# A nanobody against an Asgard Sm domain-containing protein

The target is an Sm domain-containing protein from the Asgard group, possibly a single domain of it: MSMSSIPVNSLRKALNKQVIIRLKDNVRYKGKLVSFDQNMNVWLRESTEIIEDEEVASYGDIFVRGNNILFVQVNIEDYPA

The starting nanobody, numbered sequentially along its chain, is: QVQLQESGGGSVQAGGSLKLSCAASGRTISGYAMGWFRQAPGQDREFVATIFADGFAYYADSVKGRFTISRDNAKNTGYLQMNSLKPEDTAVYYCAASRRDLIWSERLVDYWGQGTQVTVSS

Folding the sequences together gives this model.
């Protein structure tokens, strides 16, 4: 029983990089991933809300509860938004 | 459609305690995150604490271990117990509520209270 989940490894590699978090209600936040825990709670810095590929609001530092997260997009600096 | 009213502010000496209340009216706030921000003169409003709808609480580092946030959904009210108060805690304290289950940036707050003054003298 080892912790070898691919999503956790991908998230660990995204520390200090831009990520996009999609919530279960389809809200999306983009920000720098500062930390996360085993429950997928995440801390973002310089966060913005994304609608139709546009940054529409700035929220600064936010903490997003893992139970609201549908998925996390990593490596967005390698792919255009 | 939600009104928030703070109470319990006042003056205390350093080391003292105060308990703030935030009564909500207009609708039940049991599905909302409730929180507190504060603003000292000449400073930006800063996050203090949030209690989420499921009871999870998160605190700013500057108040951890000294402040306790709680809620009583039957009374539609949130609370902030402030112990071991320091002069640096002097500020207007604002109650906040949000439908989003996030640590509150002030821009994510849906409803604000009017604020209550807390003054801590040395």
């Amino acid at each position: 029983m080892s912790m070898s989940s691919i999503p956790v490894n991908s998230l660990r590699k995204a520390l200090n990089k831009q990520v996009i978090i999609r919530l279960k209600d389809n809200v999306r936040y983009k920000g720098k991933l500062v930390s996360f825990d085993q429950n997928m709670n995440v801390w973002l810095r310089e966060s913005t809300e994304i609608i139709e590929d546009e940054e529409v609001a700035s929220y600064g530092d936010i903490f997003v509860r893992g139970n609201n997260i549908l998925f996390v997009q990593v490596n967005i600096e390698d792919y255009p938004a | 459609q939600v009104q928030l009213q703070e109470s319990g502010g006042g003056s205390v000496q350093a080391g003292g305690s105060l308990k703030l209340s935030c009564a909500a009216s207009g609708r039940t706030i049991s599905g909302y995150a409730m929180g507190w921000f504060r603003q000292a003169p000449g400073q930006d409003r800063e996050f203090v604490a949030t209690i989420f709808a499921d009871g999870f609480a998160y605190y700013a580092d500057s108040v951890k271990g000294r402040f306790t946030i709680s809620r009583d959904n039957a009374k539609n009210t949130g609370y902030l117990q402030m112990n071991s108060l320091k002069p640096e805690d002097t500020a207007v304290y604002y109650c906040a509520a949000s439908r989003r289950d996030l640590i509150w940036s002030e821009r994510l707050v849906d409803y604000w209270g009017q604020g209550t003054q807390v003054t801590v003298s040395s």

All structures and binding effects described here are computed predictions, not measurements.

## CDR3 beside target Ser58 and Tyr59

With Ile103→Leu/Arg107→Tyr, the binder likely ranks alongside the starting design, which remains the template, the best design so far and the basis of each new candidate. In the binder's CDR3 loop, Ile103 only grazes target Ile62 and Phe63, and leucine makes no lasting contact. Arg107 lies against target Tyr59 and hydrogen-bonds to the backbone of target Ser58. Tyrosine keeps the packing without the bond, which suggests that the bond is dispensable in this setting.

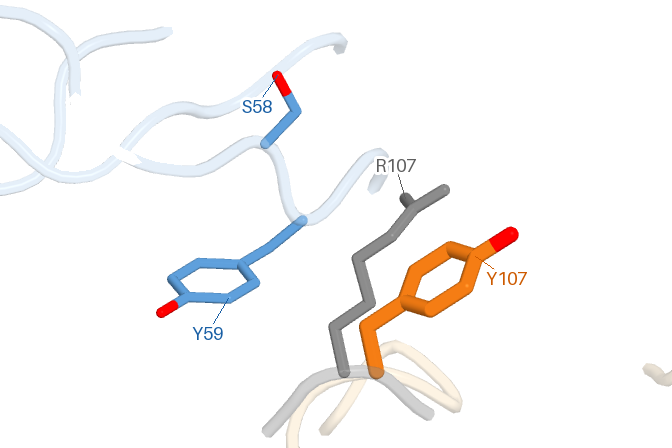
Arg107→Tyr beside target Ser58 and Tyr59, with the old side chain gray, the new one orange and target residues blue. In every panel, a dashed line is a polar contact in that particular model; the discussion ignores those that don't recur across predictions.

## Around target Arg65

The Phe52→Asp/Asp54→Tyr candidate is predicted to be a weaker binder than the template. In the template's CDR2, Phe52 rests against target Arg65, a loop residue, while Asp54 forms a salt bridge with it. The candidate still offers a ring and a carboxylate, but in exchanged positions, and it cannot be placed reliably on the target. The location of each group seems to matter as well as its chemistry.

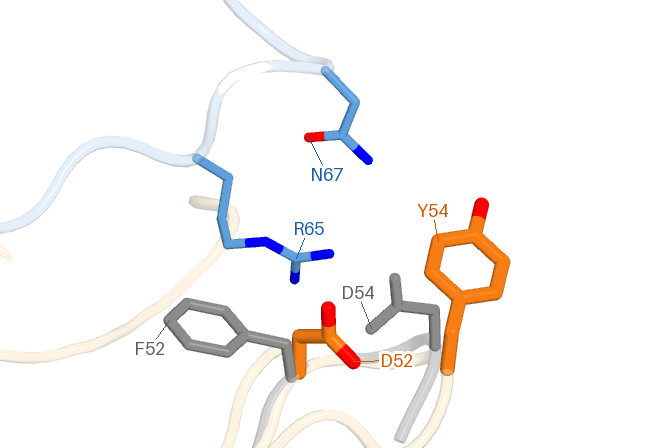
Phe52→Asp/Asp54→Tyr, laid onto the template's pose, with target Arg65 and Asn67.

In the Asp54→Tyr/Phe56→Asp candidate, the modelled association with the target is weaker than in the template. Here the acid moves to the place of binder Phe56, whose ring covers target Phe63 and Arg65. The binding geometry is again uncertain, but a charged aspartate is plausibly a poor substitute for a ring beside a nonpolar surface.

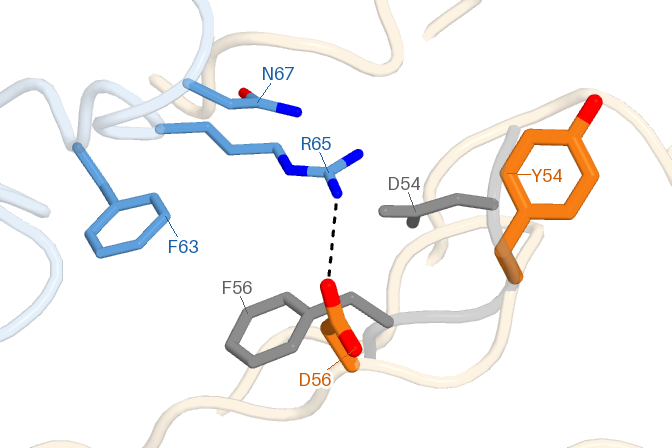
Asp54→Tyr/Phe56→Asp near target Phe63, Arg65 and Asn67.

All told, the Asp54→Gly/Asp101→His candidate is expected to bind more weakly. It removes two binder acids: Asp54, the partner of target Arg65, and Asp101 in CDR3, whose backbone hydrogen-bonds to target Asn68. No dependable pose emerges. Loss of Asp54 is common to these three weaker candidates, although none of them isolates it, and none is kept.

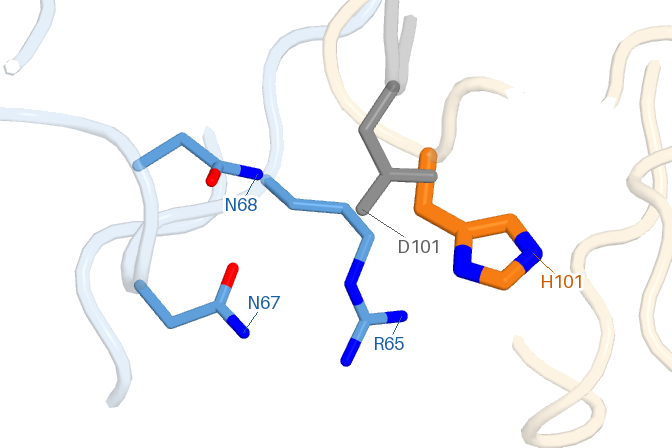
Asp101→His with target Arg65, Asn67 and Asn68.

## CDR3 along target Tyr59 to Phe63

With Ser105→Gly/Val109→Ile, the binder likely ranks far above the template, and both replacements are carried forward. Binder Ser105 sits against target Tyr59 and hydrogen-bonds to its backbone, whereas glycine merely brushes target Asp61 and Ile62. Binder position 109 has no persistent contact with either side chain. These contacts do not explain the gain. Glycine may let CDR3 bend or approach more closely, or isoleucine may support the loop from within, but the two contributions cannot be separated.

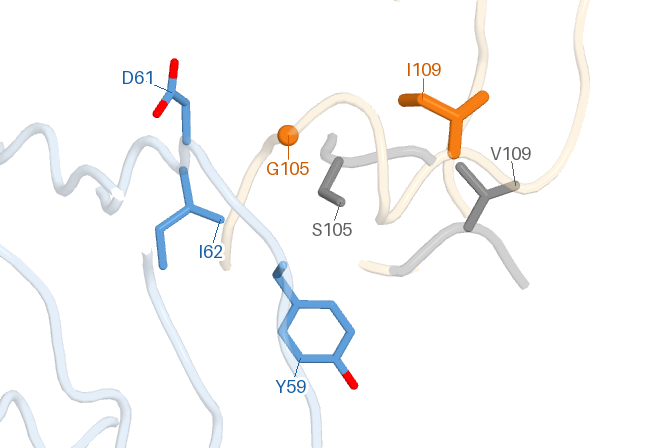
Ser105→Gly/Val109→Ile with target Tyr59, Asp61 and Ile62.

The Trp104→Asp candidate is computed to be a far weaker binder than the new template and is set aside. Binder Trp104 forms a backbone-to-backbone hydrogen bond with Phe63, in a target strand. Aspartate has the same backbone groups, yet the candidate finds no well-defined position. The large indole may hold the loop in shape for this pairing, or a charge may be unwelcome beside the nonpolar side chains of the strand.

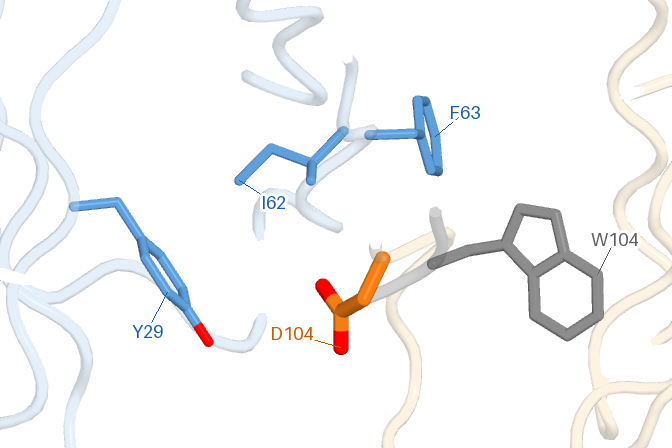
Trp104→Asp beside target Tyr29, Ile62 and Phe63.

## The target loops at Arg65 and Asp25

In the Asp54→Asn candidate, predicted binding is far weaker than in the template, so Asp54 stays. Asparagine nearly matches aspartate in size and can still form hydrogen bonds, but it is neutral and cannot make a salt bridge with target Arg65. Although the resulting complex is too uncertain to inspect, so conservative a single replacement points to the negative charge as the important feature.

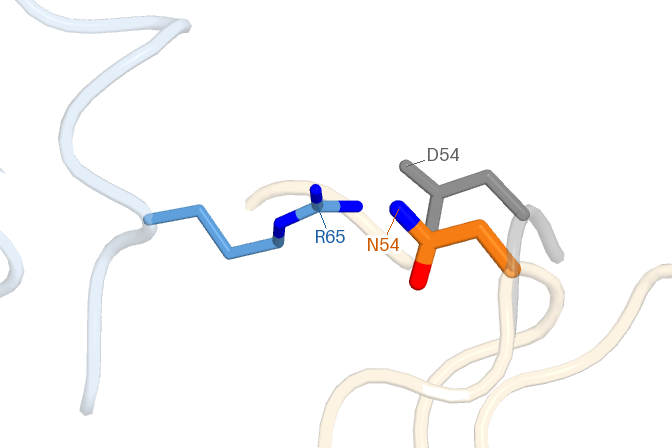
Asp54→Asn next to target Arg65.

Overall, the Leu102→Tyr candidate is predicted to bind more strongly, and it becomes the template. Binder Leu102 touches target Asp25 and Asn68 and bonds to the latter through its own backbone. Tyrosine still packs against Asn68, reaches target Leu23 and hydrogen-bonds to Asp25, while its backbone now pairs with that of target Arg65. A ring tipped with a hydroxyl appears to suit a site where nonpolar surface adjoins a carboxylate, to which leucine's side chain can offer no hydrogen bond.

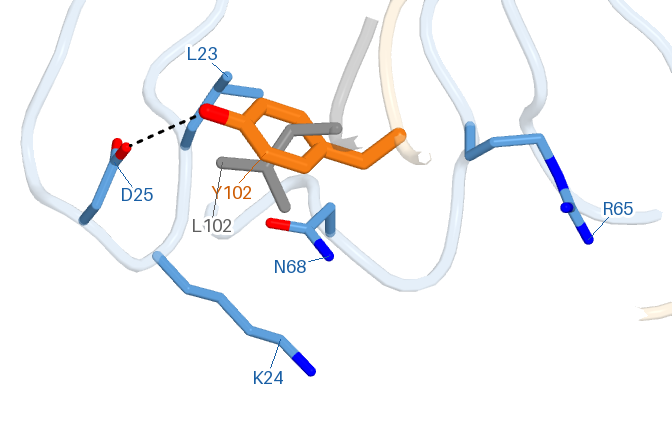
Leu102→Tyr among target Leu23, Lys24, Asp25, Arg65 and Asn68.

## The aromatic patch at target Trp43 and Phe63

With Tyr58→Phe/Asp101→Asn, the binder likely ranks level with the template, which is retained. Phenylalanine at binder position 58 meets target Trp43 and Phe63 as tyrosine does, so the hydroxyl seems to add little. Binder Asp101 by now only skims target Arg65, and asparagine gives up that marginal contact without evident cost.

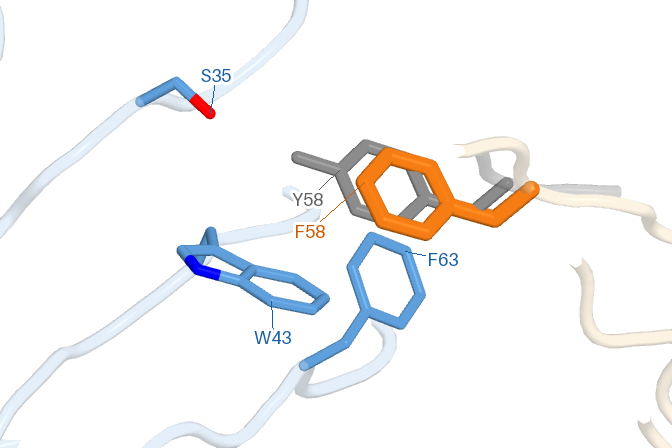
Tyr58→Phe with target Ser35, Trp43 and Phe63.

The Tyr58→Trp/Glu106→Asp candidate is no different from the template in predicted binding and is not adopted. Tryptophan lies against the same two target rings, and either acid at binder position 106 scarcely reaches target Asp61. Binder Leu108 gains a contact with target Ile62, to no net advantage. Position 58 apparently accepts aromatic rings of different sizes.

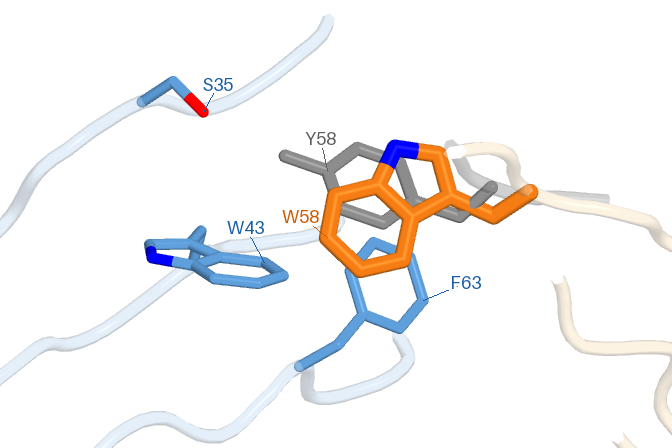
Tyr58→Trp with target Ser35, Trp43 and Phe63.

## CDR3 around target Tyr29

In the Arg100→Asn candidate, the computed association is about as strong as in the template, which stays unchanged. In the starting design, binder Arg100 bonds to target Tyr29 and Glu49, but in this template it makes only a glancing contact with Tyr29. Asparagine makes no stable contact, and there is presumably little here for it to lose.

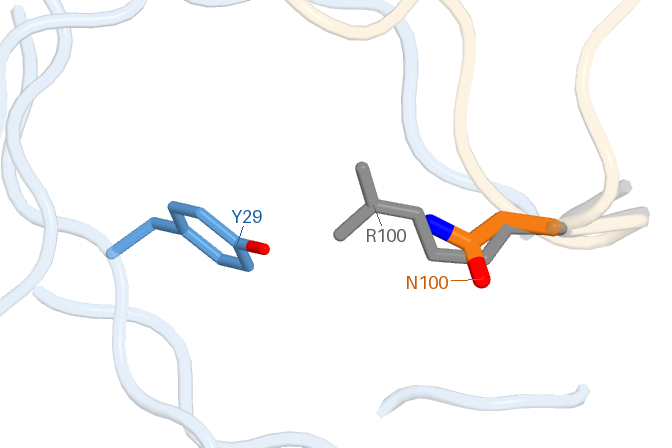
Arg100→Asn beside target Tyr29.

Taken as a whole, the Ser98→Leu/Ile103→Val candidate is expected to bind more strongly, and it takes over as the template. Binder position 98 has no sustained target contact before or after. Valine, one carbon smaller than isoleucine, keeps the packing with target Tyr29 and Ile62 but loses target Val64. The new contacts arise elsewhere: binder Arg100 lies along target Val27 and forms a salt bridge with target Glu49, and binder Tyr102 settles against target Asp25. This suggests a reseating of CDR3, which either replacement or both could cause.

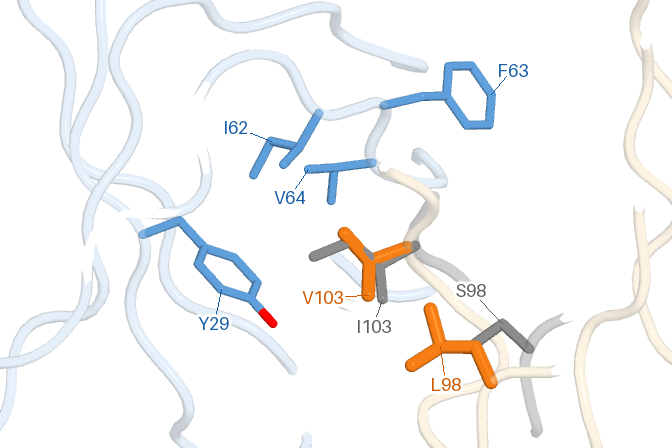
Ser98→Leu/Ile103→Val with target Tyr29, Ile62, Phe63 and Val64.

With Arg100→Tyr, the binder likely ranks below the template, and arginine is kept. Arg100 now combines packing against target Val27, a hydrogen bond to target Tyr29 and the salt bridge to target Glu49. Uncharged tyrosine holds none of these, and binder Tyr102 also loses its packing against target Asp25. A position that tolerates change when loosely engaged can evidently become sensitive once it has partners.

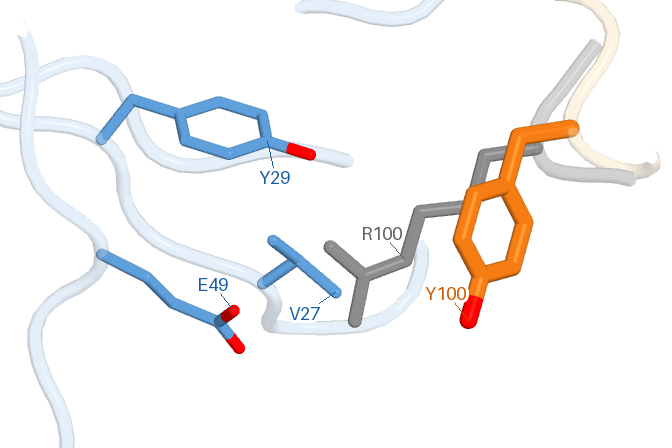
Arg100→Tyr near target Val27, Tyr29 and Glu49.

## CDR2 over target Phe63

The Phe56→Ile candidate is modelled as binding much like the template, which is retained. Binder Phe56 covers target Phe63 and Arg65, while the smaller isoleucine hardly reaches Arg65. Meanwhile, binder Tyr58 gains packing and a hydrogen bond with target Asn41, which may offset the missing ring.

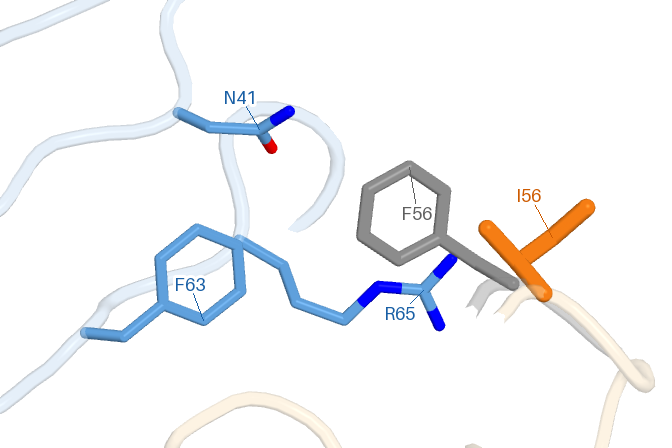
Phe56→Ile with target Asn41, Phe63 and Arg65.

## CDR3 across the target strands

In the Gly105→Tyr/Leu108→Val candidate, the predicted hold on the target is far weaker than in the template, and neither replacement is kept. Binder Gly105 lightly touches target Asp61 and Ile62, and binder Leu108 rests on target Tyr59 and Ile62. The candidate yields no trustworthy arrangement. A bulky ring may crowd the place where glycine fits, and the shorter valine may fall short of the nonpolar surface, but either could account for the loss.

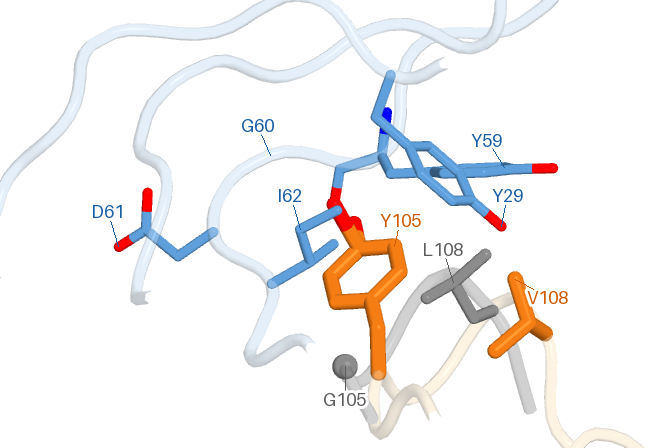
Gly105→Tyr/Leu108→Val with target Tyr29 and the stretch from Tyr59 to Ile62.

On balance, the Val103→Ile/Arg107→Gln candidate is computed to bind more weakly, so the template stands. Isoleucine regains target Val64, while glutamine keeps target Tyr59 but loses arginine's packing and hydrogen bond with target Ser58. Binder Arg100 also parts from target Val27 and Glu49, and binder Tyr102 no longer packs against target Asp25. These are the same contacts that appear with Ser98→Leu/Ile103→Val, hinting that valine helps seat the loop, although the replacement at 107 may contribute to the loss.

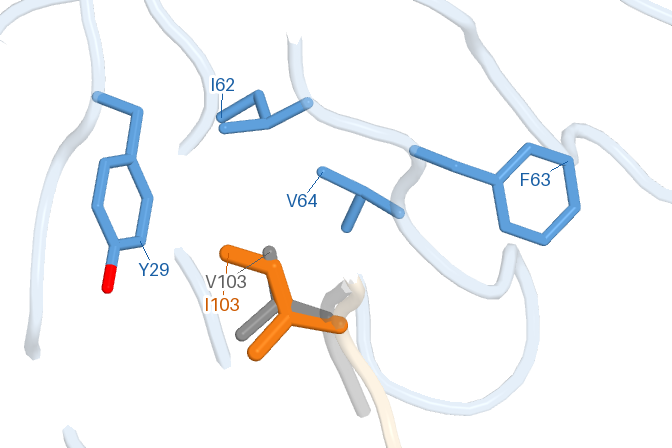
Val103→Ile among target Tyr29, Ile62, Phe63 and Val64.

With Arg100→Gly, the binder likely ranks beneath the template, which is kept. Glycine has no side chain to reach target Val27, Tyr29 or Glu49, and the packing of binder Tyr102 against target Asp25 again disappears. Since both a large ring and the smallest residue fall short on this template, arginine's combination of reach and positive charge is probably what counts.

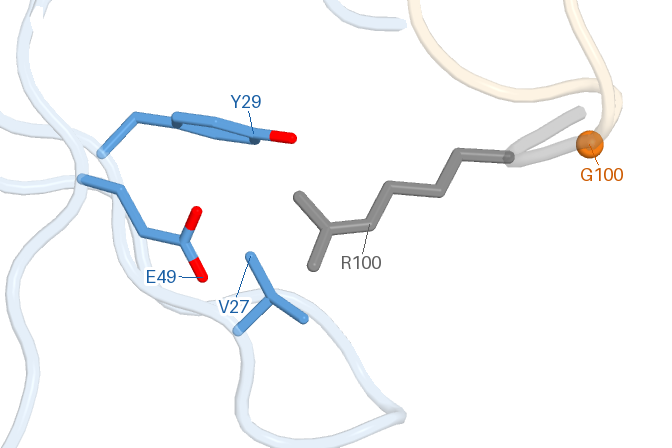
Arg100→Gly near target Val27, Tyr29 and Glu49.

## The interface as a whole

The best design carries Ser98→Leu/Leu102→Tyr/Ile103→Val/Ser105→Gly/Val109→Ile and is predicted to bind far more strongly than the starting nanobody. Its sequence is: QVQLQESGGGSVQAGGSLKLSCAASGRTISGYAMGWFRQAPGQDREFVATIFADGFAYYADSVKGRFTISRDNAKNTGYLQMNSLKPEDTAVYYCAALRRDYVWGERLIDYWGQGTQVTVSS

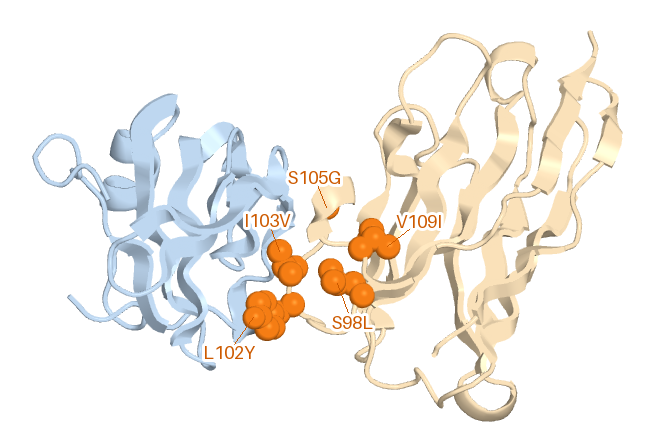
The final complex, with the target pale blue, the binder pale orange and the side chains that differ from the start as orange spheres.

In CDR2, the predictions favor a negative charge at binder position 54 facing target Arg65, with aromatic residues at 52, 56 and 58 covering target Arg65, Phe63 and Trp43. Position 58 accepts tyrosine, phenylalanine or tryptophan, and 56 tolerates isoleucine.

In CDR3, they favor arginine at 100 for target Tyr29 and Glu49, tyrosine at 102 for target Leu23 and Asp25, and tryptophan at 104, where the backbone pairs with target Phe63. Binder Val103, Arg107 and Leu108 together cover target Tyr29, Tyr59 and Ile62. Small residues at 103 and 105 also appear preferred, though their gains come jointly with Leu98 and Ile109, respectively, which make no steady contact themselves.

The predictions argue against neutralizing or moving the acid at binder position 54, placing aspartate at 104, combining bulk at 105 with a shorter side chain at 108, and removing Arg100 once it engages target Glu49.